# Tuning a minibinder against a GRAM domain-containing protein

The surface covered by this binder ran along the first helix of the target, a GRAM domain-containing protein from Bacteroidota, across the following loop and strand, and out to the C-terminal tail. It offered hydrophobic side chains, exposed backbone and several charges.

Target sequence: MNKYLEQLLEIEIIAKSEPASMLHADNKRCNGRLILSGKRLLFICNGNENPEIDIDLDTINALAHESQFVDHNILTINYLQYETARFTVIDYDSWEIAIEHQRMTPHISAPSFLN

The starting design was a minibinder of 64 residues: NNDESDMLYALSLTIPYIKKGAGGDKELSRAIIRGILDYIDSLPDMKSRREAAISFLLIFKALN

Predicted structure:
Amino acid sequence: MNKYLEQLLEIEIIAKSEPASMLHADNKRCNGRLILSGKRLLFICNGNENPEIDIDLDTINALAHESQFVDHNILTINYLQYETARFTVIDYDSWEIAIEHQRMTPHISAPSFLN
Amino acid sequence: NNDESDMLYALSLTIPYIKKGAGGDKELSRAIIRGILDYIDSLPDMKSRREAAISFLLIFKALN
Repeated sequence: MNKYLEQLLEIEIIAKSEPASMLHADNKRCNGRLILSGKRLLFICNGNENPEIDIDLDTINALAHESQFVDHNILTINYLQYETARFTVIDYDSWEIAIEHQRMTPHISAPSFLN
Repeated sequence: NNDESDMLYALSLTIPYIKKGAGGDKELSRAIIRGILDYIDSLPDMKSRREAAISFLLIFKALN
């Protein structure tokens, strides 16, 4: 297992993790995994130890569904003041629902029955 | 079909139970977590890893 994920598992609940591609400026892209916790959205390129991007959910301003000729499910995230991240995902709507659920849910300790 | 997502979710839920069962002993908790992660990494496919992670969750939940 990726070492960054091993450390994250000790402190955060992982709500969703799926294959995806991150789209960089100049149309460069890497294939990897998009991972959602209660605090963050992060992307790890295949073969890399460290995340390419780590987005604090509290800094997200907007989510957008984009579609290009061959990519019908582009998740575009506007965050911080002027930052944008773009991912080709399997299903935009499932990611939007998952991200918004985490953003609307207060950060909680592990449920009391777990302690 | 989200076997890896289910595995990671189950593991993330299990860790608080391990820490509770270890009674705050951080070295014991870390050894148990390391052993579980190493065992899961030894399994041949993601379906088996998912099933093991769910089984660990059920085991540690029942012990607490």

All structures and binding outcomes here came from computational prediction, and none was checked by experiment. Each mutant was compared with the parent sequence, meaning the best design up to that point.

## 1. S5R

With S5R in place, the target was predicted to be engaged less well than by the parent sequence. Ser5, in binder helix 1, had rested against target Ser17 and hydrogen-bonded to its backbone. The mutant could not be placed reliably, but arginine was probably too long for such a close approach.

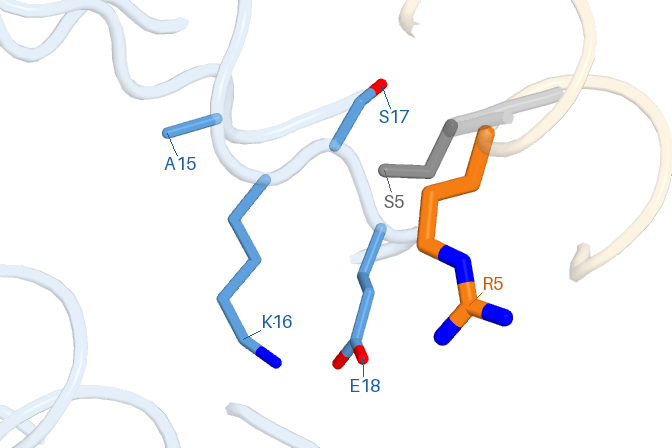
S5R is shown near target Ala15 through Glu18, with the old side chain gray, the new one orange and target residues blue. Throughout, dashed lines are the polar contacts of just the one model drawn; the text follows the consensus of the predictions, so the two can differ.

## 2. R34I

The R34I mutant lost predicted affinity. Arg34, in binder helix 2, had formed a salt bridge with target Glu6 while lying near the like charge of target Lys3. No dependable complex emerged with isoleucine, which suggested that the bridge was worth more than any relief from repulsion.

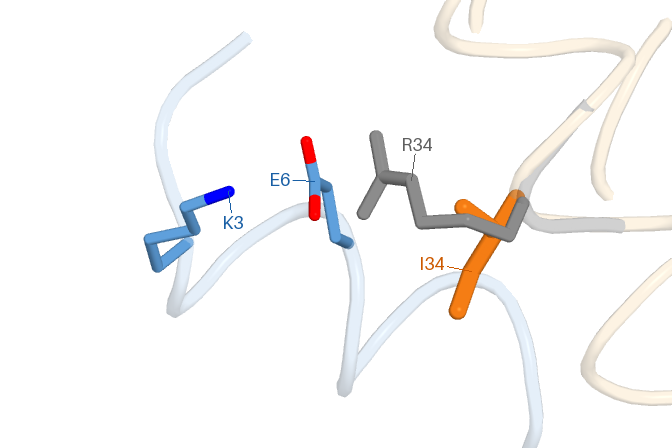
R34I is overlaid on the earlier design's pose beside target Lys3 and Glu6.

## 3. E4K and D41E

With E4K and D41E included, the binder was expected to underperform the parent sequence. Glu4 in binder helix 1 had made a salt bridge with target Arg33, and Asp41 in helix 2 had hydrogen-bonded to the backbone of target Met1. Lysine might have repelled Arg33, while glutamate kept a negative charge that could disfavor target Glu6. The binding geometry was uncertain, and the two effects could not be separated.

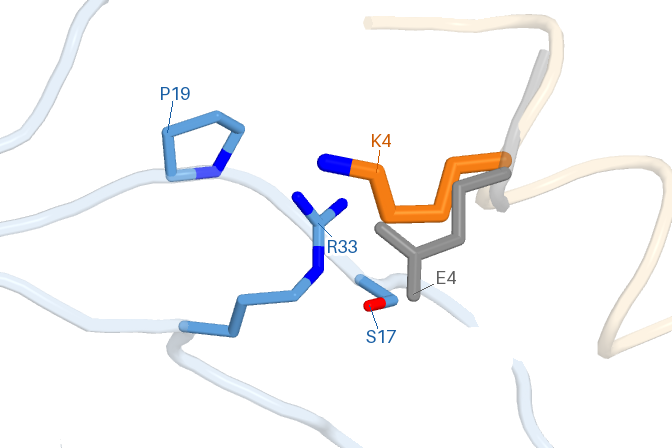
E4K is overlaid on the earlier design's pose near target Ser17, Pro19 and Arg33.

## 4. Y17V

Built from the parent sequence, the Y17V mutant was computed to be the weaker binder. Tyr17 in binder helix 1 had leaned on target Leu114. A short, branched valine plausibly could not reach that far, although no trustworthy arrangement was available to confirm it.

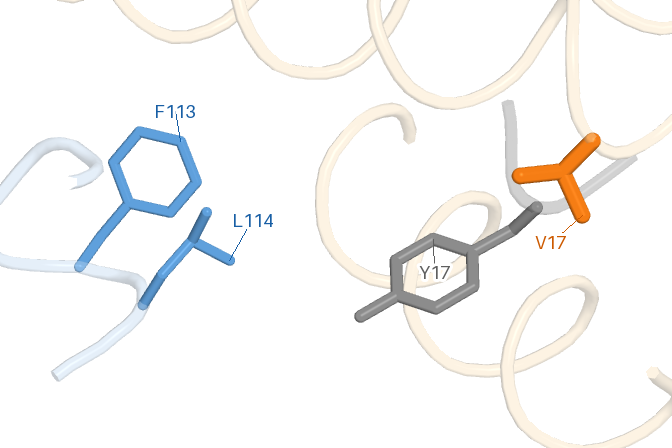
Y17V is shown with target Phe113 and Leu114.

## 5. L37K

Predicted affinity following L37K turned out lower. Leu37 in binder helix 2 had lain against target Glu6. Lysine could in principle pair with that acid, but the mutant found no convincing binding mode, so the leucine's shape may have mattered more than an opposite charge.

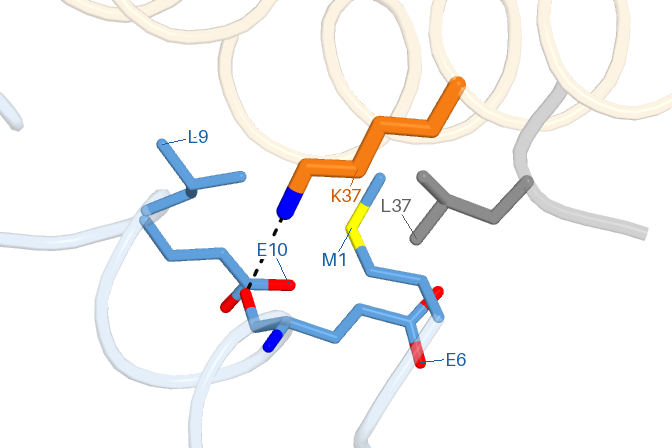
L37K is shown with target Met1, Glu6, Leu9 and Glu10.

## 6. E4R

With E4R in place, modelled binding was poorer than for the parent sequence. This time the charge reversal in binder helix 1 came alone, removing the acid that had paired with target Arg33. The complex was unresolved, but facing one arginine with another was a likely cause.

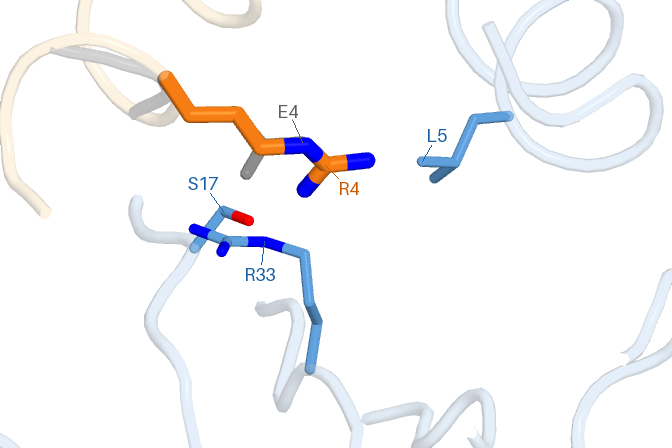
E4R is overlaid on the earlier design's pose near target Leu5, Ser17 and Arg33.

## 7. P16R

The P16R mutant gained predicted affinity. Pro16 in binder helix 1 had only grazed target Leu114, whereas arginine hydrogen-bonded to the target backbone from Leu9 through Glu12 and packed against Ile11. Binder Tyr9 and Leu13 also picked up target Pro111, and binder Leu57 reached target Phe113. Proline lacks the amide hydrogen that helical bonding needs, so its removal may have helped alongside the new contacts. P16R was carried forward.

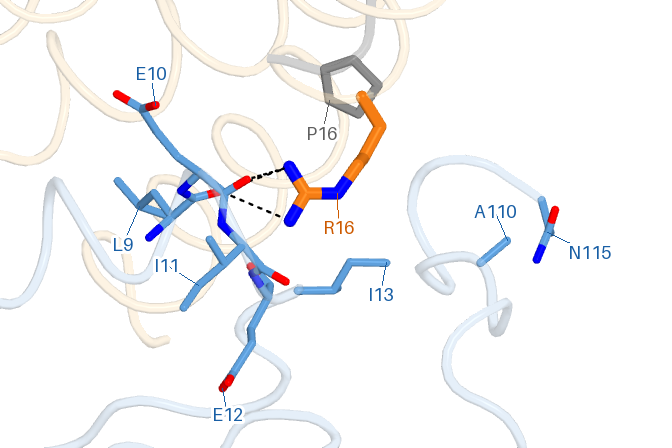
P16R is shown with target Leu9 through Ile13, Ala110 and Asn115.

## 8. S5K

Carrying S5K, the binder was expected to fall far short of the new parent sequence. The replacement removed the helix 1 serine that had bonded to the backbone of target Ser17, and left the binder's placement in doubt. As with arginine, a long, positive side chain seemed ill suited to this spot near target Lys16.

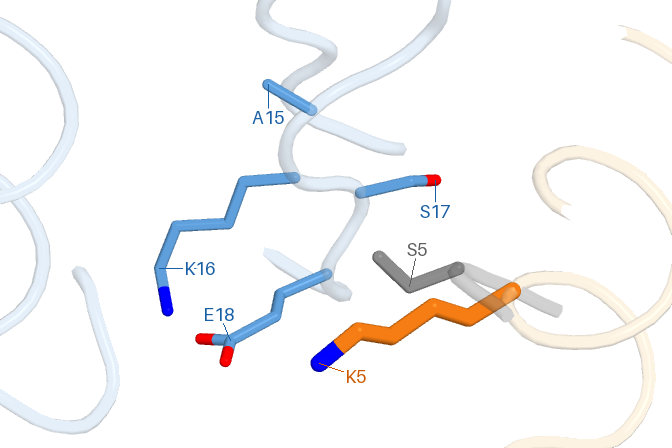
S5K is shown with target Ala15 through Glu18.

## 9. K19N and L57A

The mutant combining K19N and L57A was predicted to be a much weaker binder. Lys19 in binder helix 1 had hydrogen-bonded to the backbone of target Glu10, and Leu57 in helix 3 had covered target Phe113 and Leu114. Both side chains became shorter and no reliable complex resulted. Lost reach at either site, or both, could have been responsible.

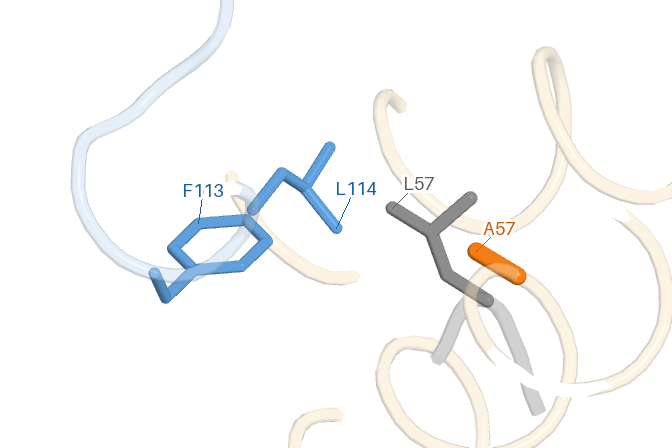
L57A is shown with target Phe113 and Leu114.

## 10. S5T

Computed affinity following S5T turned out far higher. In binder helix 1, threonine kept the hydrogen bond to the backbone of target Ser17 and packed against target Lys16. Binder Glu4 gained a hydrogen bond and packing with Ser17, although binder Leu57 lost target Phe113. Threonine retains a hydroxyl and adds just a methyl group, which apparently improved the fit without crowding it. S5T joined P16R in the parent sequence.

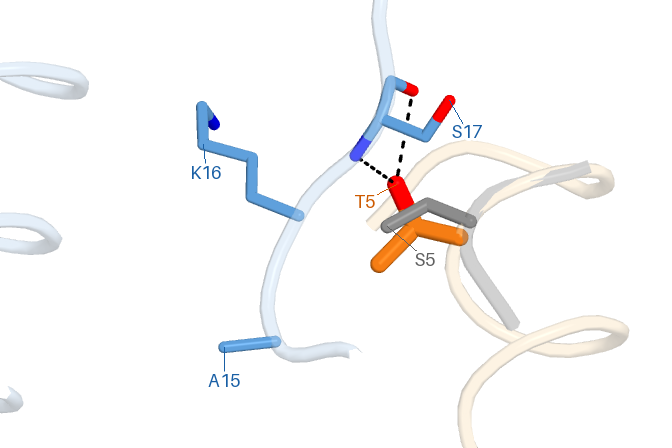
S5T is shown with target Ala15, Lys16 and Ser17.

## 11. L37F

With L37F in place, the target was predicted to be held less well. From binder helix 2, the ring touched target Met1 and Leu9 as well as Glu6, but binder Leu8 lost its contact with Met1. The larger residue may have won its contacts by disturbing a neighbor's better packing.

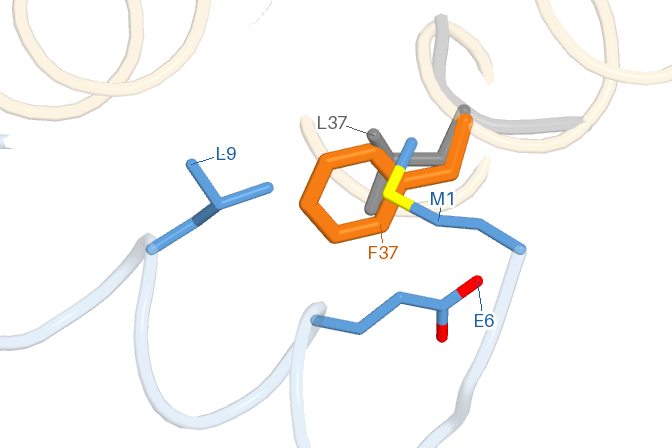
L37F is shown with target Met1, Glu6 and Leu9.

## 12. G21L

The G21L mutant lost modelled affinity. Neither residue at this helix 1 position made a lasting contact with the target, yet the salt bridge between binder Lys19 and target Glu10 disappeared. An indirect effect was plausible, since glycine allows backbone shapes near a helix end that leucine resists.

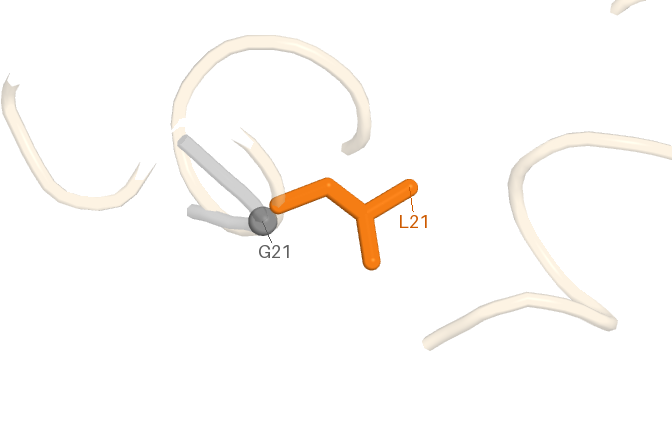
G21L is shown with no target residue close enough to be drawn.

## 13. Y9S

With Y9S included, the binder was expected to trail the parent sequence by a wide margin. Tyr9 in binder helix 1 had packed against target Ile13. Serine instead bonded to the backbone of target Ile14 and touched Pro111, while binder Ser12 and Leu57 gained target Leu9 and Leu114, respectively. These additions apparently could not make up for losing an aromatic ring over a hydrophobic surface.

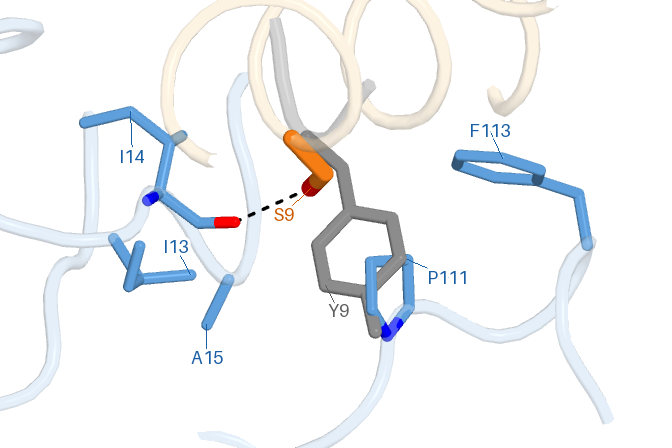
Y9S is shown with target Ile13, Ile14, Ala15, Pro111 and Phe113.

## 14. E4G

Made from the same parent sequence, the E4G mutant was computed to bind far more weakly. Glu4 in binder helix 1 had held target Arg33 through a salt bridge and target Ser17 through a hydrogen bond. Glycine merely brushed Ser17, and binder Asn2 lost its bond to that residue's backbone. Together with E4R, this pointed to the acid itself being valuable, though glycine may also have loosened the helix.

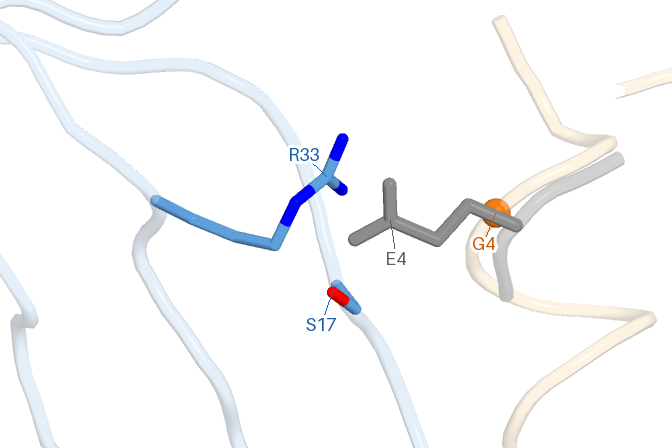
E4G is shown with target Ser17 and Arg33.

## 15. L28K

Predicted affinity following L28K was essentially unchanged. Neither leucine nor lysine at this position in binder helix 2 touched the target consistently, which probably explained the tolerance. The replacement was not kept.

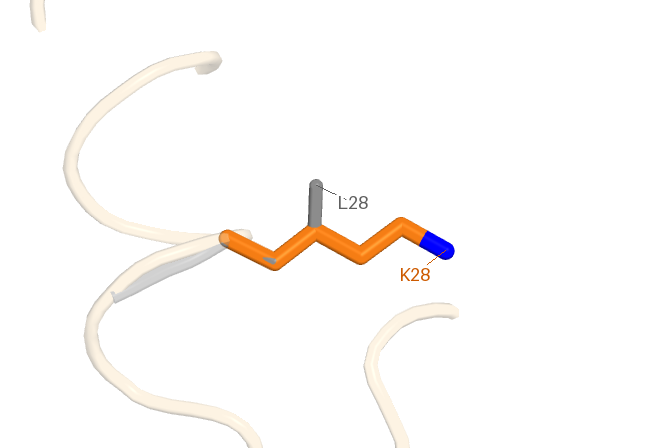
L28K is shown without target residues, as none was near enough to draw.

## 16. Y9R

With Y9R in place, modelled engagement of the target was far worse. Arginine in binder helix 1 lay against target Ile14 instead of Ile13, and binder Ser12 gained target Leu9. Both a small and a long polar replacement had now given up Ile13, suggesting that tyrosine's broad, flat ring was the useful feature.

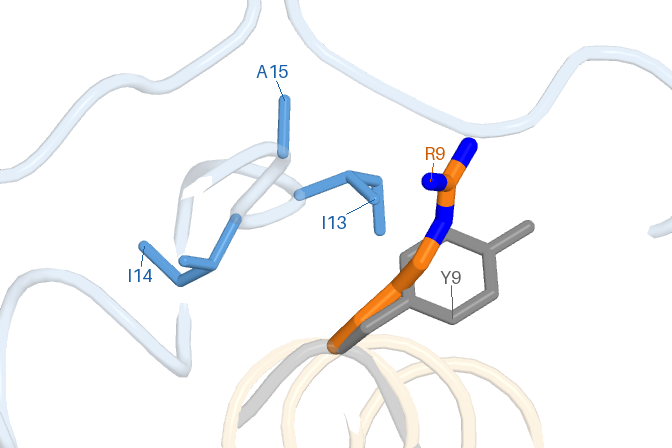
Y9R is shown with target Ile13, Ile14 and Ala15.

## 17. R16M and A22M

The mutant with R16M and A22M, both in binder helix 1, gained predicted affinity. In the parent sequence, Arg16 had bonded to the backbone of target Ile11 and Ser109 and rested on Ile13. Met16 packed against target Ile108 instead, while binder position 22 made no stable target contact before or after. Binder Met7 also reached target Met1, and binder Tyr9 bonded to the backbone of target Ser109. Hydrophobic packing by Met16 may have helped, but neither replacement was tested alone. Both were kept.

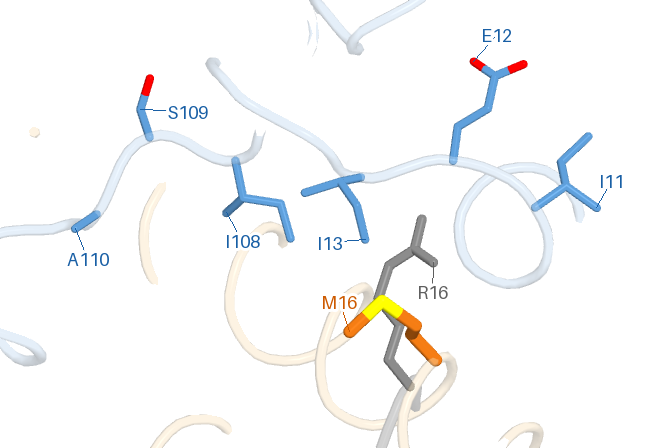
R16M is shown with target Ile11 through Ile13 and Ile108 through Ala110.

## The resulting design and what the predictions favored

The best design carried S5T, P16M and A22M relative to the start and was predicted to bind far better, with a confidently modelled interface.

Final sequence: NNDETDMLYALSLTIMYIKKGMGGDKELSRAIIRGILDYIDSLPDMKSRREAAISFLLIFKALN

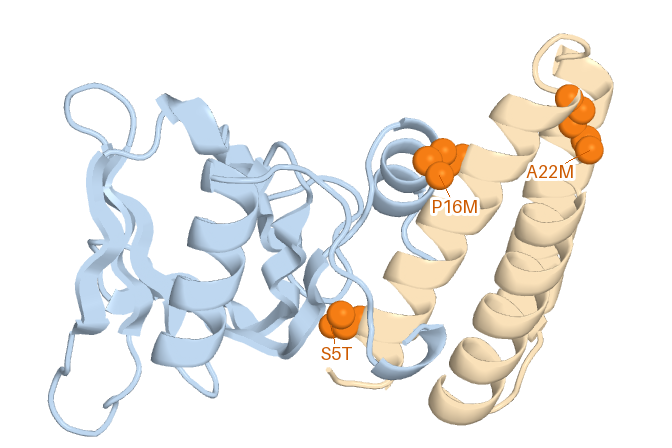
The final complex is shown with the target pale blue, the binder pale orange and the side chains that differ from the start as orange spheres.

The predictions favored a binder whose first helix carried most of the interface. Near its start, they preferred an acid at position 4 for target Arg33 and Ser17, and a small hydroxyl-bearing residue at position 5, with threonine well ahead of serine. In the middle, they favored aromatic Tyr9 over target Ile13. Binder Leu8, Leu11, Leu13 and Ile15 added hydrophobic packing, though they were never varied. At position 16, arginine beat proline, and methionine facing target Ile108 did better still when accompanied by Met22.

On binder helix 2, the preferred partners for target Glu6 were positively charged Arg34 and medium-sized, aliphatic Leu37. Binder Lys19 near target Glu10 and binder Leu57 against the target's tail looked worth keeping, although they were only replaced together. The changes to avoid, by these predictions, were a positive charge or glycine at position 4, long basic residues at 5, loss of the ring at 9 or 17, leucine in place of Gly21, isoleucine at 34, and lysine or phenylalanine at 37.